Student: The target is a bacterial DUF2283 domain-containing protein: MKSVLLGVRGLDFPGGDGRRVEGTQLFLAYPSEGVIGQESCKVFVQPNSCPSNIQDYIGAEIDVAYNNKGKVIGIEL

The starting antibody Fv is: VH: QVQLQQSGPGLVKPSQTLSLTCGISGDSINKGLTKWNWLRQSPSRGLEWLGRTRSNVIQINDYAVSMKSRITINPDTSRNQFSLQLNSVTPEDTAVYYCARVSPKTRRGSSKLTAVWGRGTLVTVSS VL: QSVLTQPPSASGTPGQRVTISCSGSSSNIGFFGVNWYQQVPGKPPKLLIYYDNKRASGVSDRFSGSKSGTSASLAISGLQSEDEADYYCEATDFSLAGQVFGGGTKLTVL

The two are predicted to dock like this:
């Protein structure tokens, strides 16, 4: 799904089970039926699914792939 | 082939605004994924990133946390340049100021980066 | 004071291999790619290595970069007198929402 990348947030904190939660939040905008302007969302991306240079694409269009549960499985730059 | 031409005063009084301009030749400011940065360098602080502007689908500016309250970076597409304004300067803002073009490209899974820096402008903040 | 830590100096003789370290954290080097810059006195920094280990255009293959965990290294093989310069590492830091640099390493060729 094509989206404008509005922002990126790195996550690295201790989880409730003592393991660290690591990954990347993406802030996205995209056209949506019935929305004047664009709809927005934030998604969590596992470290193995996030390009290491994702921050270079802030302000640009990216292509985000989701599985049938709505989890991010890939990003095309 | 891309060149950056910096301009602006070399002496600024404390509490005033430092203003610099970076002219661009061989590229367009609103093209591609290019990030247009301001940085500075001093003996006491080393190299410091101040902020950047980028414009592709939308314009996004990023500023160093330490500078956010005082800094503005403005692109000017009609003159193909971008500016730095730093408010309320003190002698600690004395440094060589650089503009820099940082340009990522990704083609079929291959990511590349180029960087071009201006020559630098010494700005002294003194009464 | 630098977010990334480098030794302040390094030295070698012509023909030797020299390495320069850069120590960071999980919010920068552990998360994002590392760039390396060379600065000859009186000139602006020049990009040598980007995304940990890729050489910039026109940079000799005597220069190489590597990263392990939150630390990065620049290696210069076949050391030459023109390699005498200051060397800086740089990365994105997500906690500071921007770019961070090392304090620089002055390389002397003896």
């Amino acid at each position: 799904m094509k989206s404008v990348l509005l922002g990126v947030r790195g996550l690295d904190f201790p989880g409730g089970d003592g393991r660290r939660v690591e990954g990347t939040q993406l802030f996205l905008a995209y056209p949506s039926e019935g929305v004047i302007g664009q709809e927005s969302c934030k998604v969590f991306v596992q470290p193995n699914s996030c390009p290491s240079n994702i921050q270079d694409y802030i302000g640009a269009e990216i292509d985000v792939a989701y599985n049938n549960k709505g989890k991010v499985i890939g990003i095309e730059l | 082939q891309v060149q950056l031409q910096q301009s602006g005063p070399g002496l600024v009084k404390p509490s005033q605004t430092l203003s610099l301009t970076c002219g661009i030749s061989g590229d367009s400011i609103n093209k591609g994924l290019t990030k247009w940065n301001w940085l500075r360098q001093s003996p006491s602080r080393g190299l410091e990133w101040l902020g950047r502007t980028r414009s592709n689908v939308i314009q996004i500016n990023d500023y160093a946390v330490s500078m956010k309250s005082r800094i503005t970076i403005n692109p000017d597409t009609s003159r193909n340049q971008f500016s730095l304004q730093l408010n309320s300067v003190t002698p600690e803002d004395t440094a060589v100021y650089y503009c820099a073009r940082v340009s990522p490209k990704t083609r079929r899974g291959s990511s590349k980066l180029t960087a071009v820096w201006g020559r630098g402008t010494l700005v002294t903040v003194s009464s | 004071q630098s977010v990334l830590t480098q030794p302040p100096s390094a030295s070698g003789t012509p023909g030797q291999r020299v390495t320069i370290s850069c120590s960071g954290s999980s919010s920068n080097i552990g998360f994002f790619g590392v760039n390396w810059y060379q600065q000859v006195p009186g000139k602006p920094p020049k990009l040598l290595i980007y995304y940990d280990n890729k050489r910039a255009s026109g940079v000799s293959d005597r220069f190489s970069g590597s990263k392990s965990g939150t630390s990065a290294s620049l290696a210069i093989s076949g050391l030459q007198s023109e390699d005498e310069a200051d060397y800086y590492c740089e990365a994105t830091d997500f906690s500071l929402a921007g770019q961070v640099f090392g304090g620089g390493t002055k390389l002397t060729v003896l």

Tutor: Every structure and binding outcome here is a prediction, with no experimental measurement behind it.

Student: Numbering sequentially, with H: and L: for the binder's heavy and light chains and target residues unprefixed, does H:I58Q/H:T106S/L:Y51I/L:F94L make the binder stickier? H:I58 contacts V4 and G59, H:T106 hydrogen-bonds to Y57, L:Y51 contacts N53 and hydrogen-bonds to D56, and L:F94 rests on G10.

Tutor: No, it is predicted to be far less sticky. No reliable binding pose emerges, so the contacts cannot explain why.

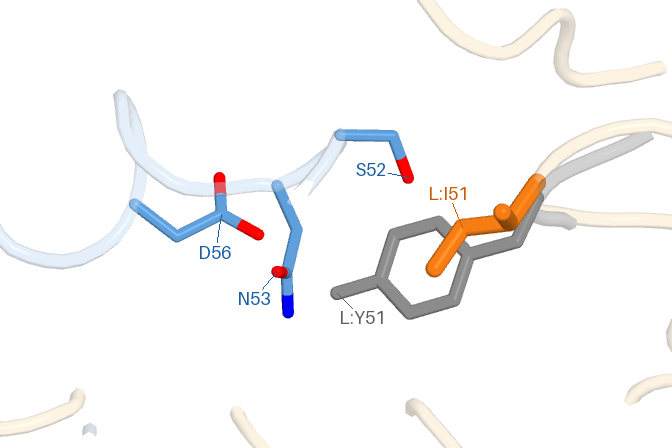
L:Y51I near S52, N53 and D56, overlaid on the earlier pose, with the old side chain gray, the new orange and target residues blue. Only one of the repeated predictions is pictured each time, with dashes for its possible hydrogen bonds; a bond that most other predictions lack is treated as absent in the text.

Student: What's H:L33R/L:F94H likely to do? H:L33 lies against Y57, and L:F94 against G10.

Tutor: Likely diminish binding. The pose is again uncertain, though making these greasy positions polar may be costly.

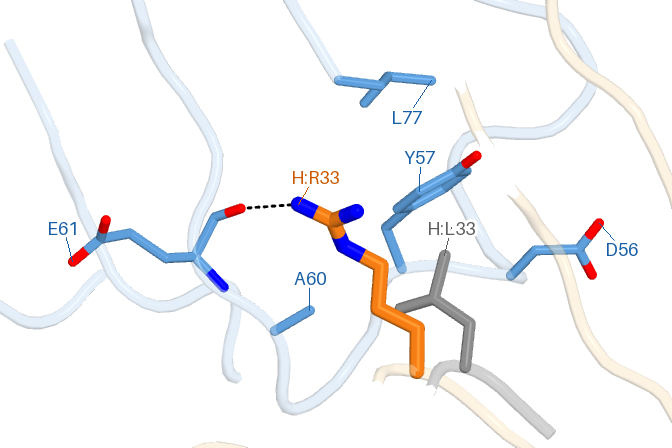
H:L33R near Y57 and A60.

Student: Does H:P104V/L:F31H hurt or help? H:P104 touches D56, and L:F31 covers G10, G23 and T24.

Tutor: It helps greatly in the prediction, and this design becomes the current lead. H:V104 reaches Y57 as well as D56, while L:H31 keeps G23 and hydrogen-bonds to T24. Valine may fit the tyrosine ring better, and histidine offers a polar partner that phenylalanine cannot, but their contributions are not separable.

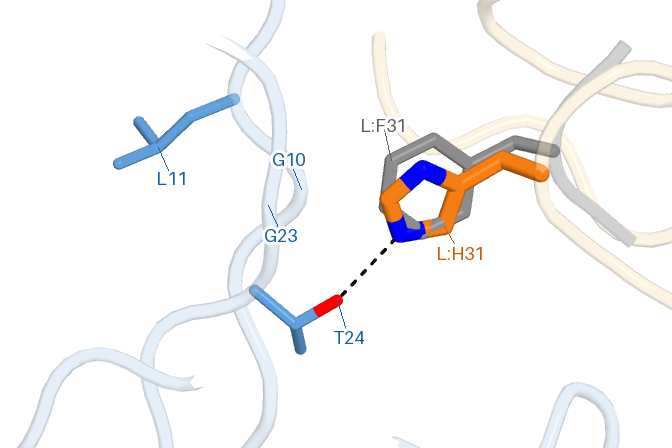
L:F31H near G10, G23 and T24.

Student: How would you rate H:R54Y/H:V104L/L:Y51D/L:F94V? H:R54 contacts I58 and bonds to Q55's backbone, H:V104 touches D56 and Y57, L:Y51 meets N53 and D56, and L:F94 meets G10.

Tutor: Harmful, most likely. H:L104 and L:V94 keep their partners, but H:Y54 only grazes I58. L:D51 bonds to S52 instead of D56, which also loses its salt bridge with H:K35. An added negative charge may sit poorly beside that aspartate.

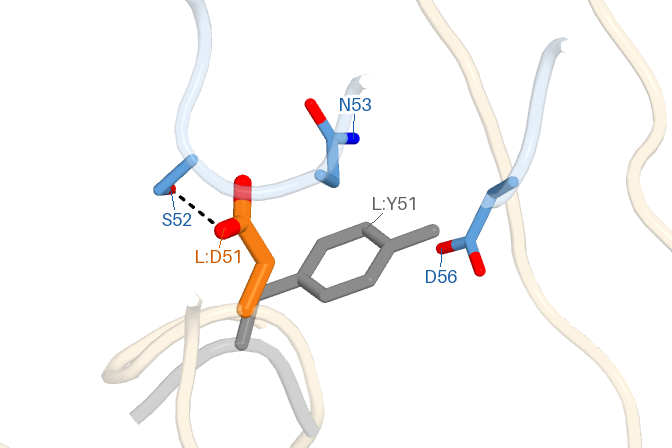
L:Y51D near S52, N53 and D56.

Student: Does H:K35Q/H:V57L/H:T106R/L:G33S make it stickier? H:K35 pairs with D56, H:V57 now lacks a steady contact, H:T106 bonds to Y57, and L:G33 shares a backbone hydrogen bond with S52.

Tutor: Yes, stickier by prediction, so all four substitutions join the current lead. H:Q35 hydrogen-bonds to D56, and H:L57 pairs with G59's backbone and touches E61. The long H:R106 spans Y57, L77 and E61's backbone, while L:S33's hydroxyl adds bonding to S52. Elsewhere, H:R52 and H:R54 gain bonds to Q55. The gain plausibly reflects this wider network.

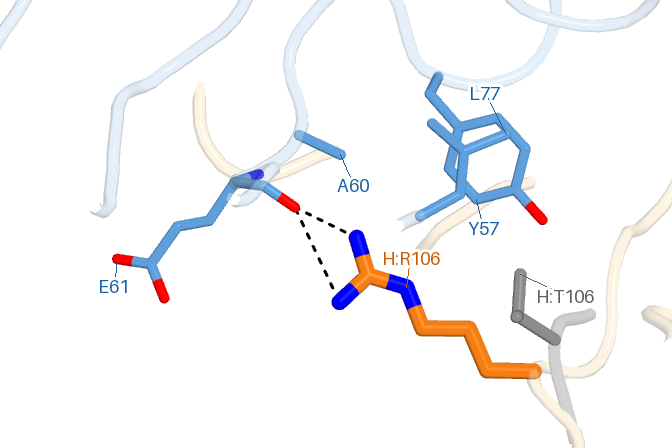
H:T106R near Y57, E61 and L77.

Student: What's H:N56Y/H:R106I/L:N53D/L:Q99N likely to do? H:N56 bonds to I58's backbone and lies against G59 and A60, and H:R106 spans Y57, E61 and L77. L:N53 has no stable contact, and L:Q99 brushes Q55.

Tutor: Likely diminish binding. H:Y56 only skims G59, H:I106 retains just Y57, and neither light-chain replacement engages. Isoleucine lacks arginine's reach and hydrogen-bond donors, which may contribute.

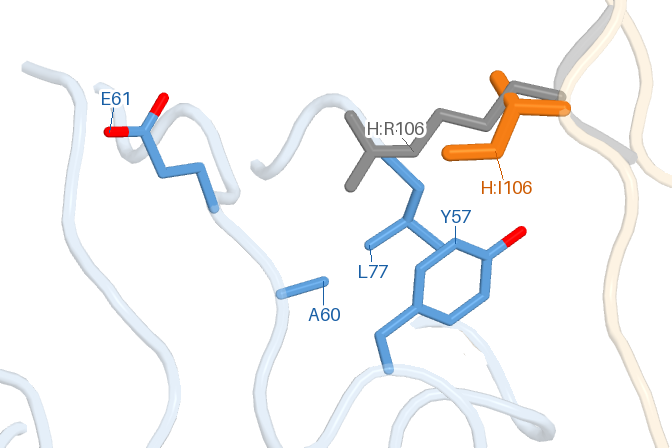
H:R106I near Y57, E61 and L77.

Student: Does H:L33K/H:N56G/L:F32H/L:S33L hurt or help? H:L33 touches Y57, H:N56 meets I58 through A60, L:F32 brushes S52 and I54, and L:S33 bonds to S52.

Tutor: It is predicted to hurt. H:K33 keeps Y57, but H:G56 and L:H32 hardly engage. L:L33 touches S52 and N53 without hydrogen bonds. Removing the serine hydroxyl and asparagine amide probably weakens the polar network.

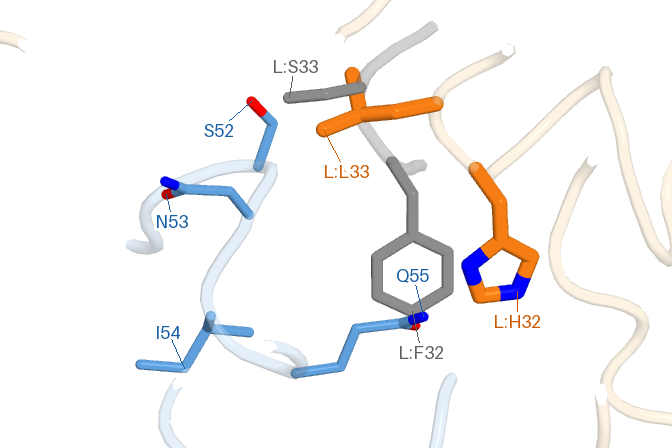
L:S33L/L:F32H near S52, N53, I54 and Q55.

Student: How does H:N56Y/H:S110I rate? H:N56 bonds to I58's backbone, while H:S110 has no lasting contact.

Tutor: Harmful, most likely. H:I110 finds no partner, H:Y56 loses the backbone bond, and H:R52 and H:R54 each lose a bond to Q55. The bulky ring may disturb its loop.

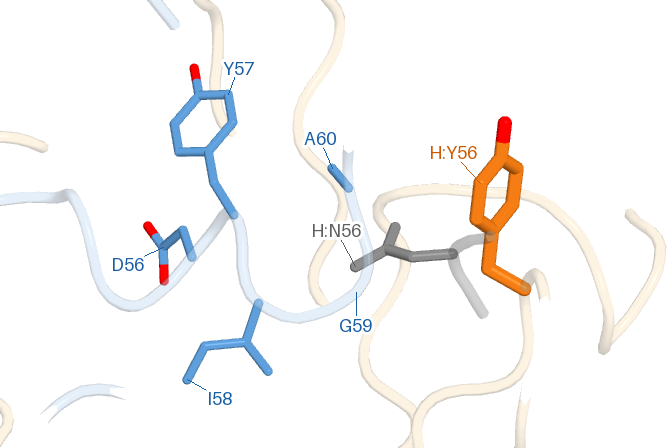
H:N56Y near I58, G59 and A60.

Student: Does H:N56Y/L:N53D make it stickier? H:N56 again starts against I58, G59 and A60, and L:N53 has no steady partner.

Tutor: No, about equally sticky in the prediction, so the current lead stays. L:D53 remains unengaged, and the same Q55 bonds disappear, but H:Y56, H:L33 and H:L57 all touch A60, perhaps compensating. Tyrosine can therefore be tolerated here, and the earlier declines may owe something to its companions.

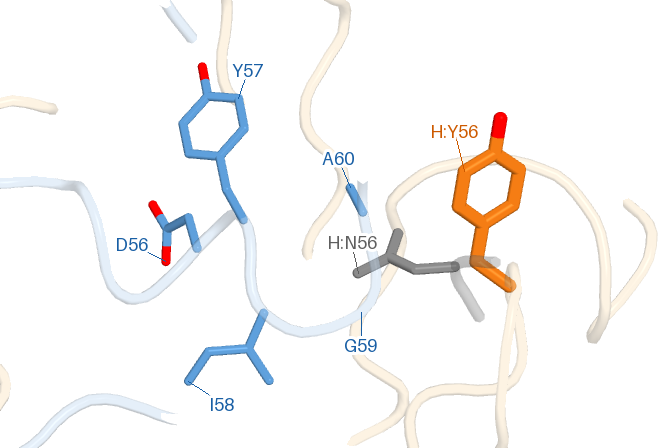
H:N56Y beside I58, G59 and A60.

Student: What's H:L33A/H:R54Y likely to do? H:L33 leans on Y57, and H:R54 bonds to Q55 and touches I58.

Tutor: Likely diminish binding. H:A33 contacts A60 instead of Y57, and H:Y54 keeps only I58. Reduced cover on Y57 and lost hydrogen bonds, including H:Q35's to D56, could both matter.

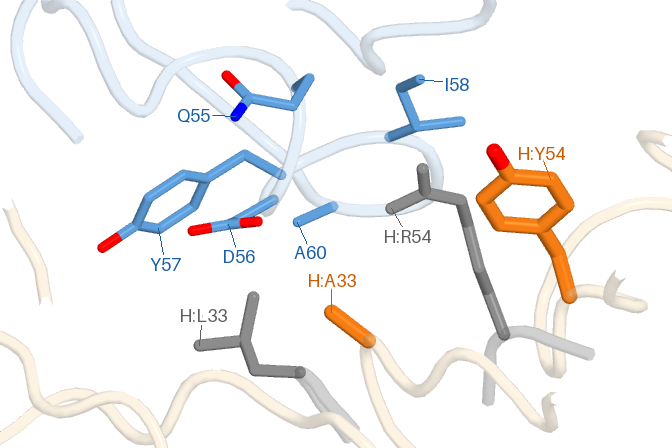
H:R54Y/H:L33A near Q55, Y57, I58 and A60.

Student: Does H:R106L/L:Y51F hurt or help? H:R106 reaches Y57, E61 and L77, while L:Y51 touches N53 and bonds to D56.

Tutor: It hurts badly, according to the prediction. H:L106 keeps only Y57, and L:F51 only N53. Both replacements lack the groups that bonded to E61's backbone and D56, suggesting that greasy contact alone is insufficient.

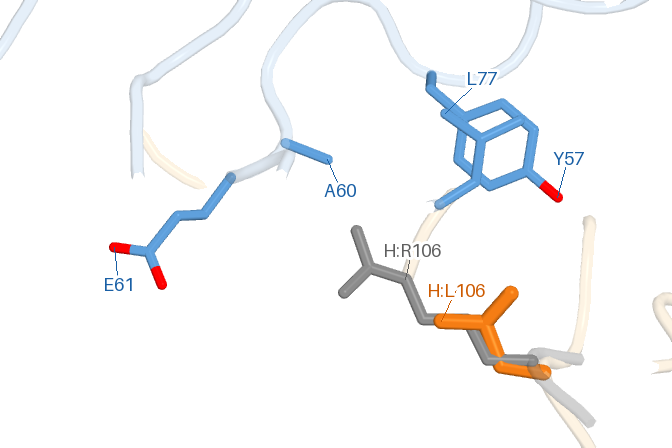
H:R106L near Y57, E61 and L77.

Student: How would you rate H:R54Y/H:L57R/H:I58Y/L:Y51V? H:R54 bonds to Q55, H:L57 and H:I58 pair with G59's backbone, and L:Y51 bonds to D56.

Tutor: Neutral, most likely, leaving the current lead in place. H:Y54 keeps I58 and L:V51 keeps N53, but H:R57 and H:Y58 disengage. H:Q35 shifts to Q55's backbone, and H:Q59 meets I58. The contacts don't explain why so many losses are tolerated, but H:R54 and L:Y51 appear replaceable in some combinations.

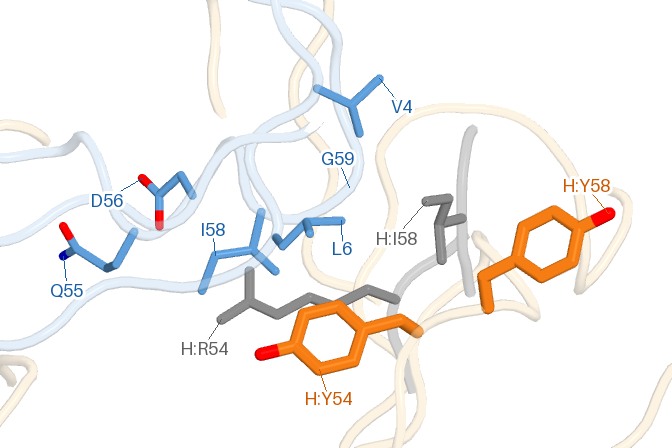
H:R54Y/H:I58Y near V4, Q55, I58 and G59.

Student: Does H:N56W/L:H31F make it stickier? H:N56 bonds to I58's backbone, and L:H31 to T24 and G23's backbone.

Tutor: No, the prediction is far less sticky. H:W56 merely grazes G59, and L:F31 touches G23 without hydrogen bonding. Tryptophan may be too large here, while phenylalanine cannot replace histidine's ring nitrogens.

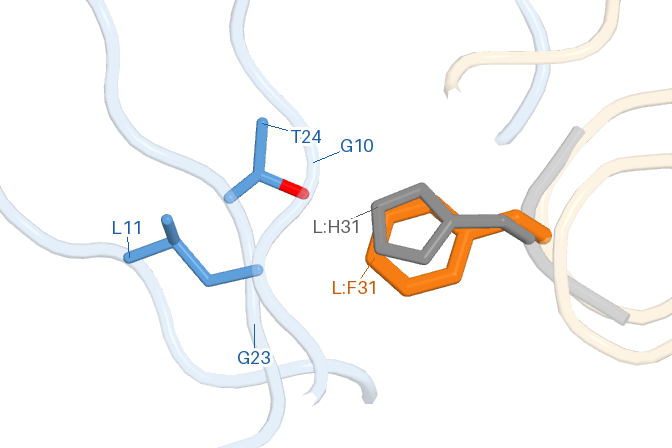
L:H31F near G10, G23 and T24.

Student: What's H:N56F/L:H31S likely to do? H:N56 contacts I58, G59 and A60, and L:H31 holds G23 and T24.

Tutor: Likely diminish binding sharply. H:F56 keeps G59 and A60 but loses the I58 bond. L:S31 leaves its patch and just brushes S52. Serine is polar but probably too short to stand in for histidine.

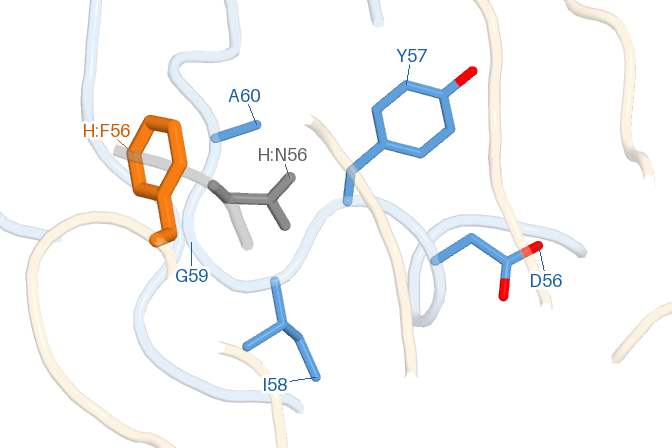
H:N56F near I58, G59 and A60.

Student: Does H:L33S/H:L57Q hurt or help? H:L33 touches Y57, while H:L57 pairs with G59 and touches E61.

Tutor: It is expected to hurt. H:Q57 keeps the G59 bond, touches A60 and adds a bond to E61's backbone, but H:S33 loses contact. Uncovering Y57 may outweigh those gains, and bonds to Q55 also disappear.

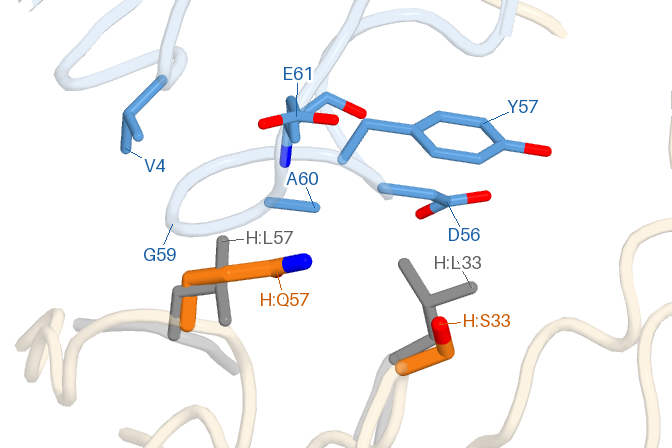
H:L57Q/H:L33S near Y57, G59, A60 and E61.

Student: How does H:L57Y/H:I60T/H:S111N/L:T92S rate? H:L57 meets G59 and E61, H:I60 rests on L6 and I58, H:S111 bonds to Y57, and L:T92 to Q55.

Tutor: Neutral, most likely, so the current lead stays. H:N111 and L:S92 preserve their hydrogen bonds, as small polar replacements often can. H:T60 disengages, while H:Y57 moves onto V4, possibly offsetting the lost hydrophobic contact.

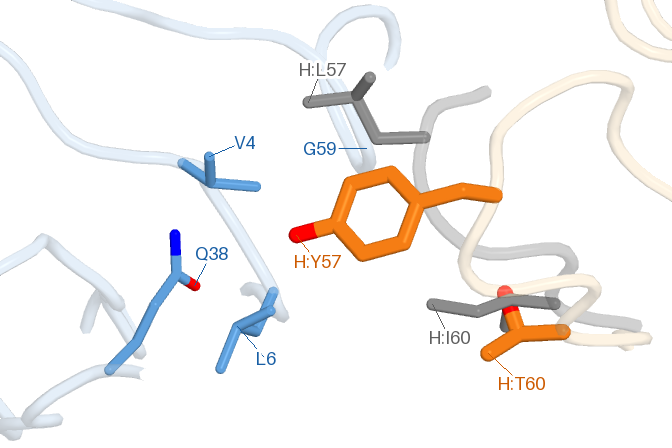
H:L57Y/H:I60T near V4, L6 and G59, with the old binder overlaid on the new pose.

Student: Does H:N56Y/H:R108G/L:H31F/L:D52N make it stickier? H:N56 bonds to I58 and L:H31 to G23 and T24. H:R108 has no steady partner, and L:D52 brushes S52.

Tutor: No, less sticky by prediction. H:G108 and L:N52 add no contacts, and H:Y56 keeps only A60. L:F31 covers G10, G23 and T24 without hydrogen bonds, again suggesting that this patch prefers a polar ring.

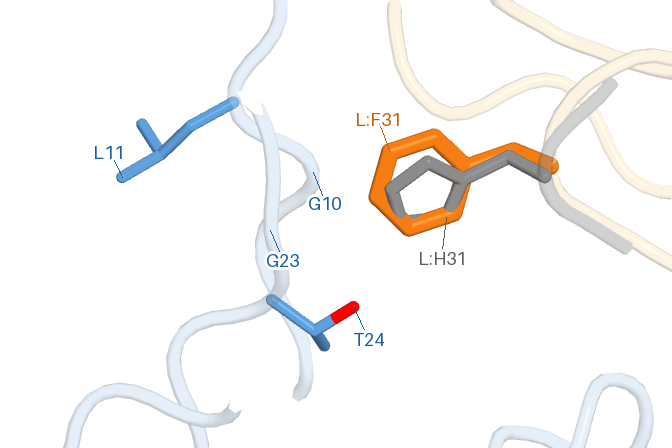
L:H31F beside G10, G23 and T24.

Student: Which design is best overall?

Tutor: The current lead, carrying H:K35Q/H:V57L/H:P104V/H:T106R/L:F31H/L:G33S, has a confidently modelled interface and is predicted to bind far better than the start: VH: QVQLQQSGPGLVKPSQTLSLTCGISGDSINKGLTQWNWLRQSPSRGLEWLGRTRSNLIQINDYAVSMKSRITINPDTSRNQFSLQLNSVTPEDTAVYYCARVSVKRRRGSSKLTAVWGRGTLVTVSS VL: QSVLTQPPSASGTPGQRVTISCSGSSSNIGHFSVNWYQQVPGKPPKLLIYYDNKRASGVSDRFSGSKSGTSASLAISGLQSEDEADYYCEATDFSLAGQVFGGGTKLTVL

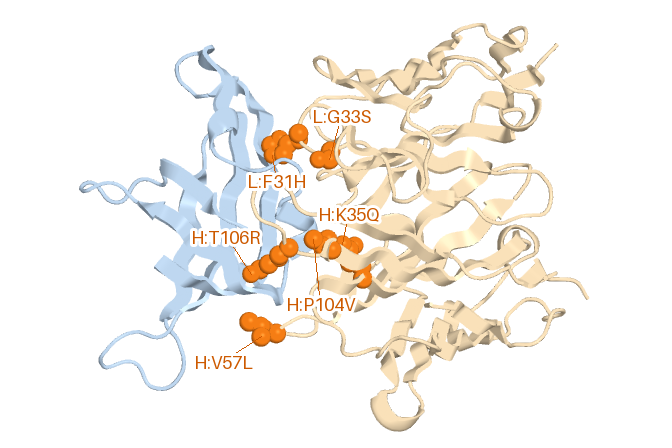
The final complex, with the target pale blue, the binder pale orange and changed side chains as orange spheres.

Student: What does this target want from a binder?

Tutor: The predictions favor hydrogen bonding along S52 through E61, supported by hydrophobic contact. L:S33's hydroxyl serves S52, H:R52, H:R54 and L:T92 bond to Q55, and H:Q35 and L:Y51 bond to D56. Y57 suits the aliphatic H:L33 and H:V104, with the long H:R106 continuing to E61 and L77. H:N56's compact amide meets I58's backbone, while H:L57 and H:I58 pair with G59. Farther out, L:H31's polar ring suits G23 and T24, and L:F94 covers G10.

The predictions discourage shrinking or charging H:L33, aliphatic replacements for H:R106, and losing hydrogen bonding at L:H31 or L:S33. Aromatics replacing H:N56 or H:R54 at best break even. Because substitutions come in groups, each single-position preference remains an inference.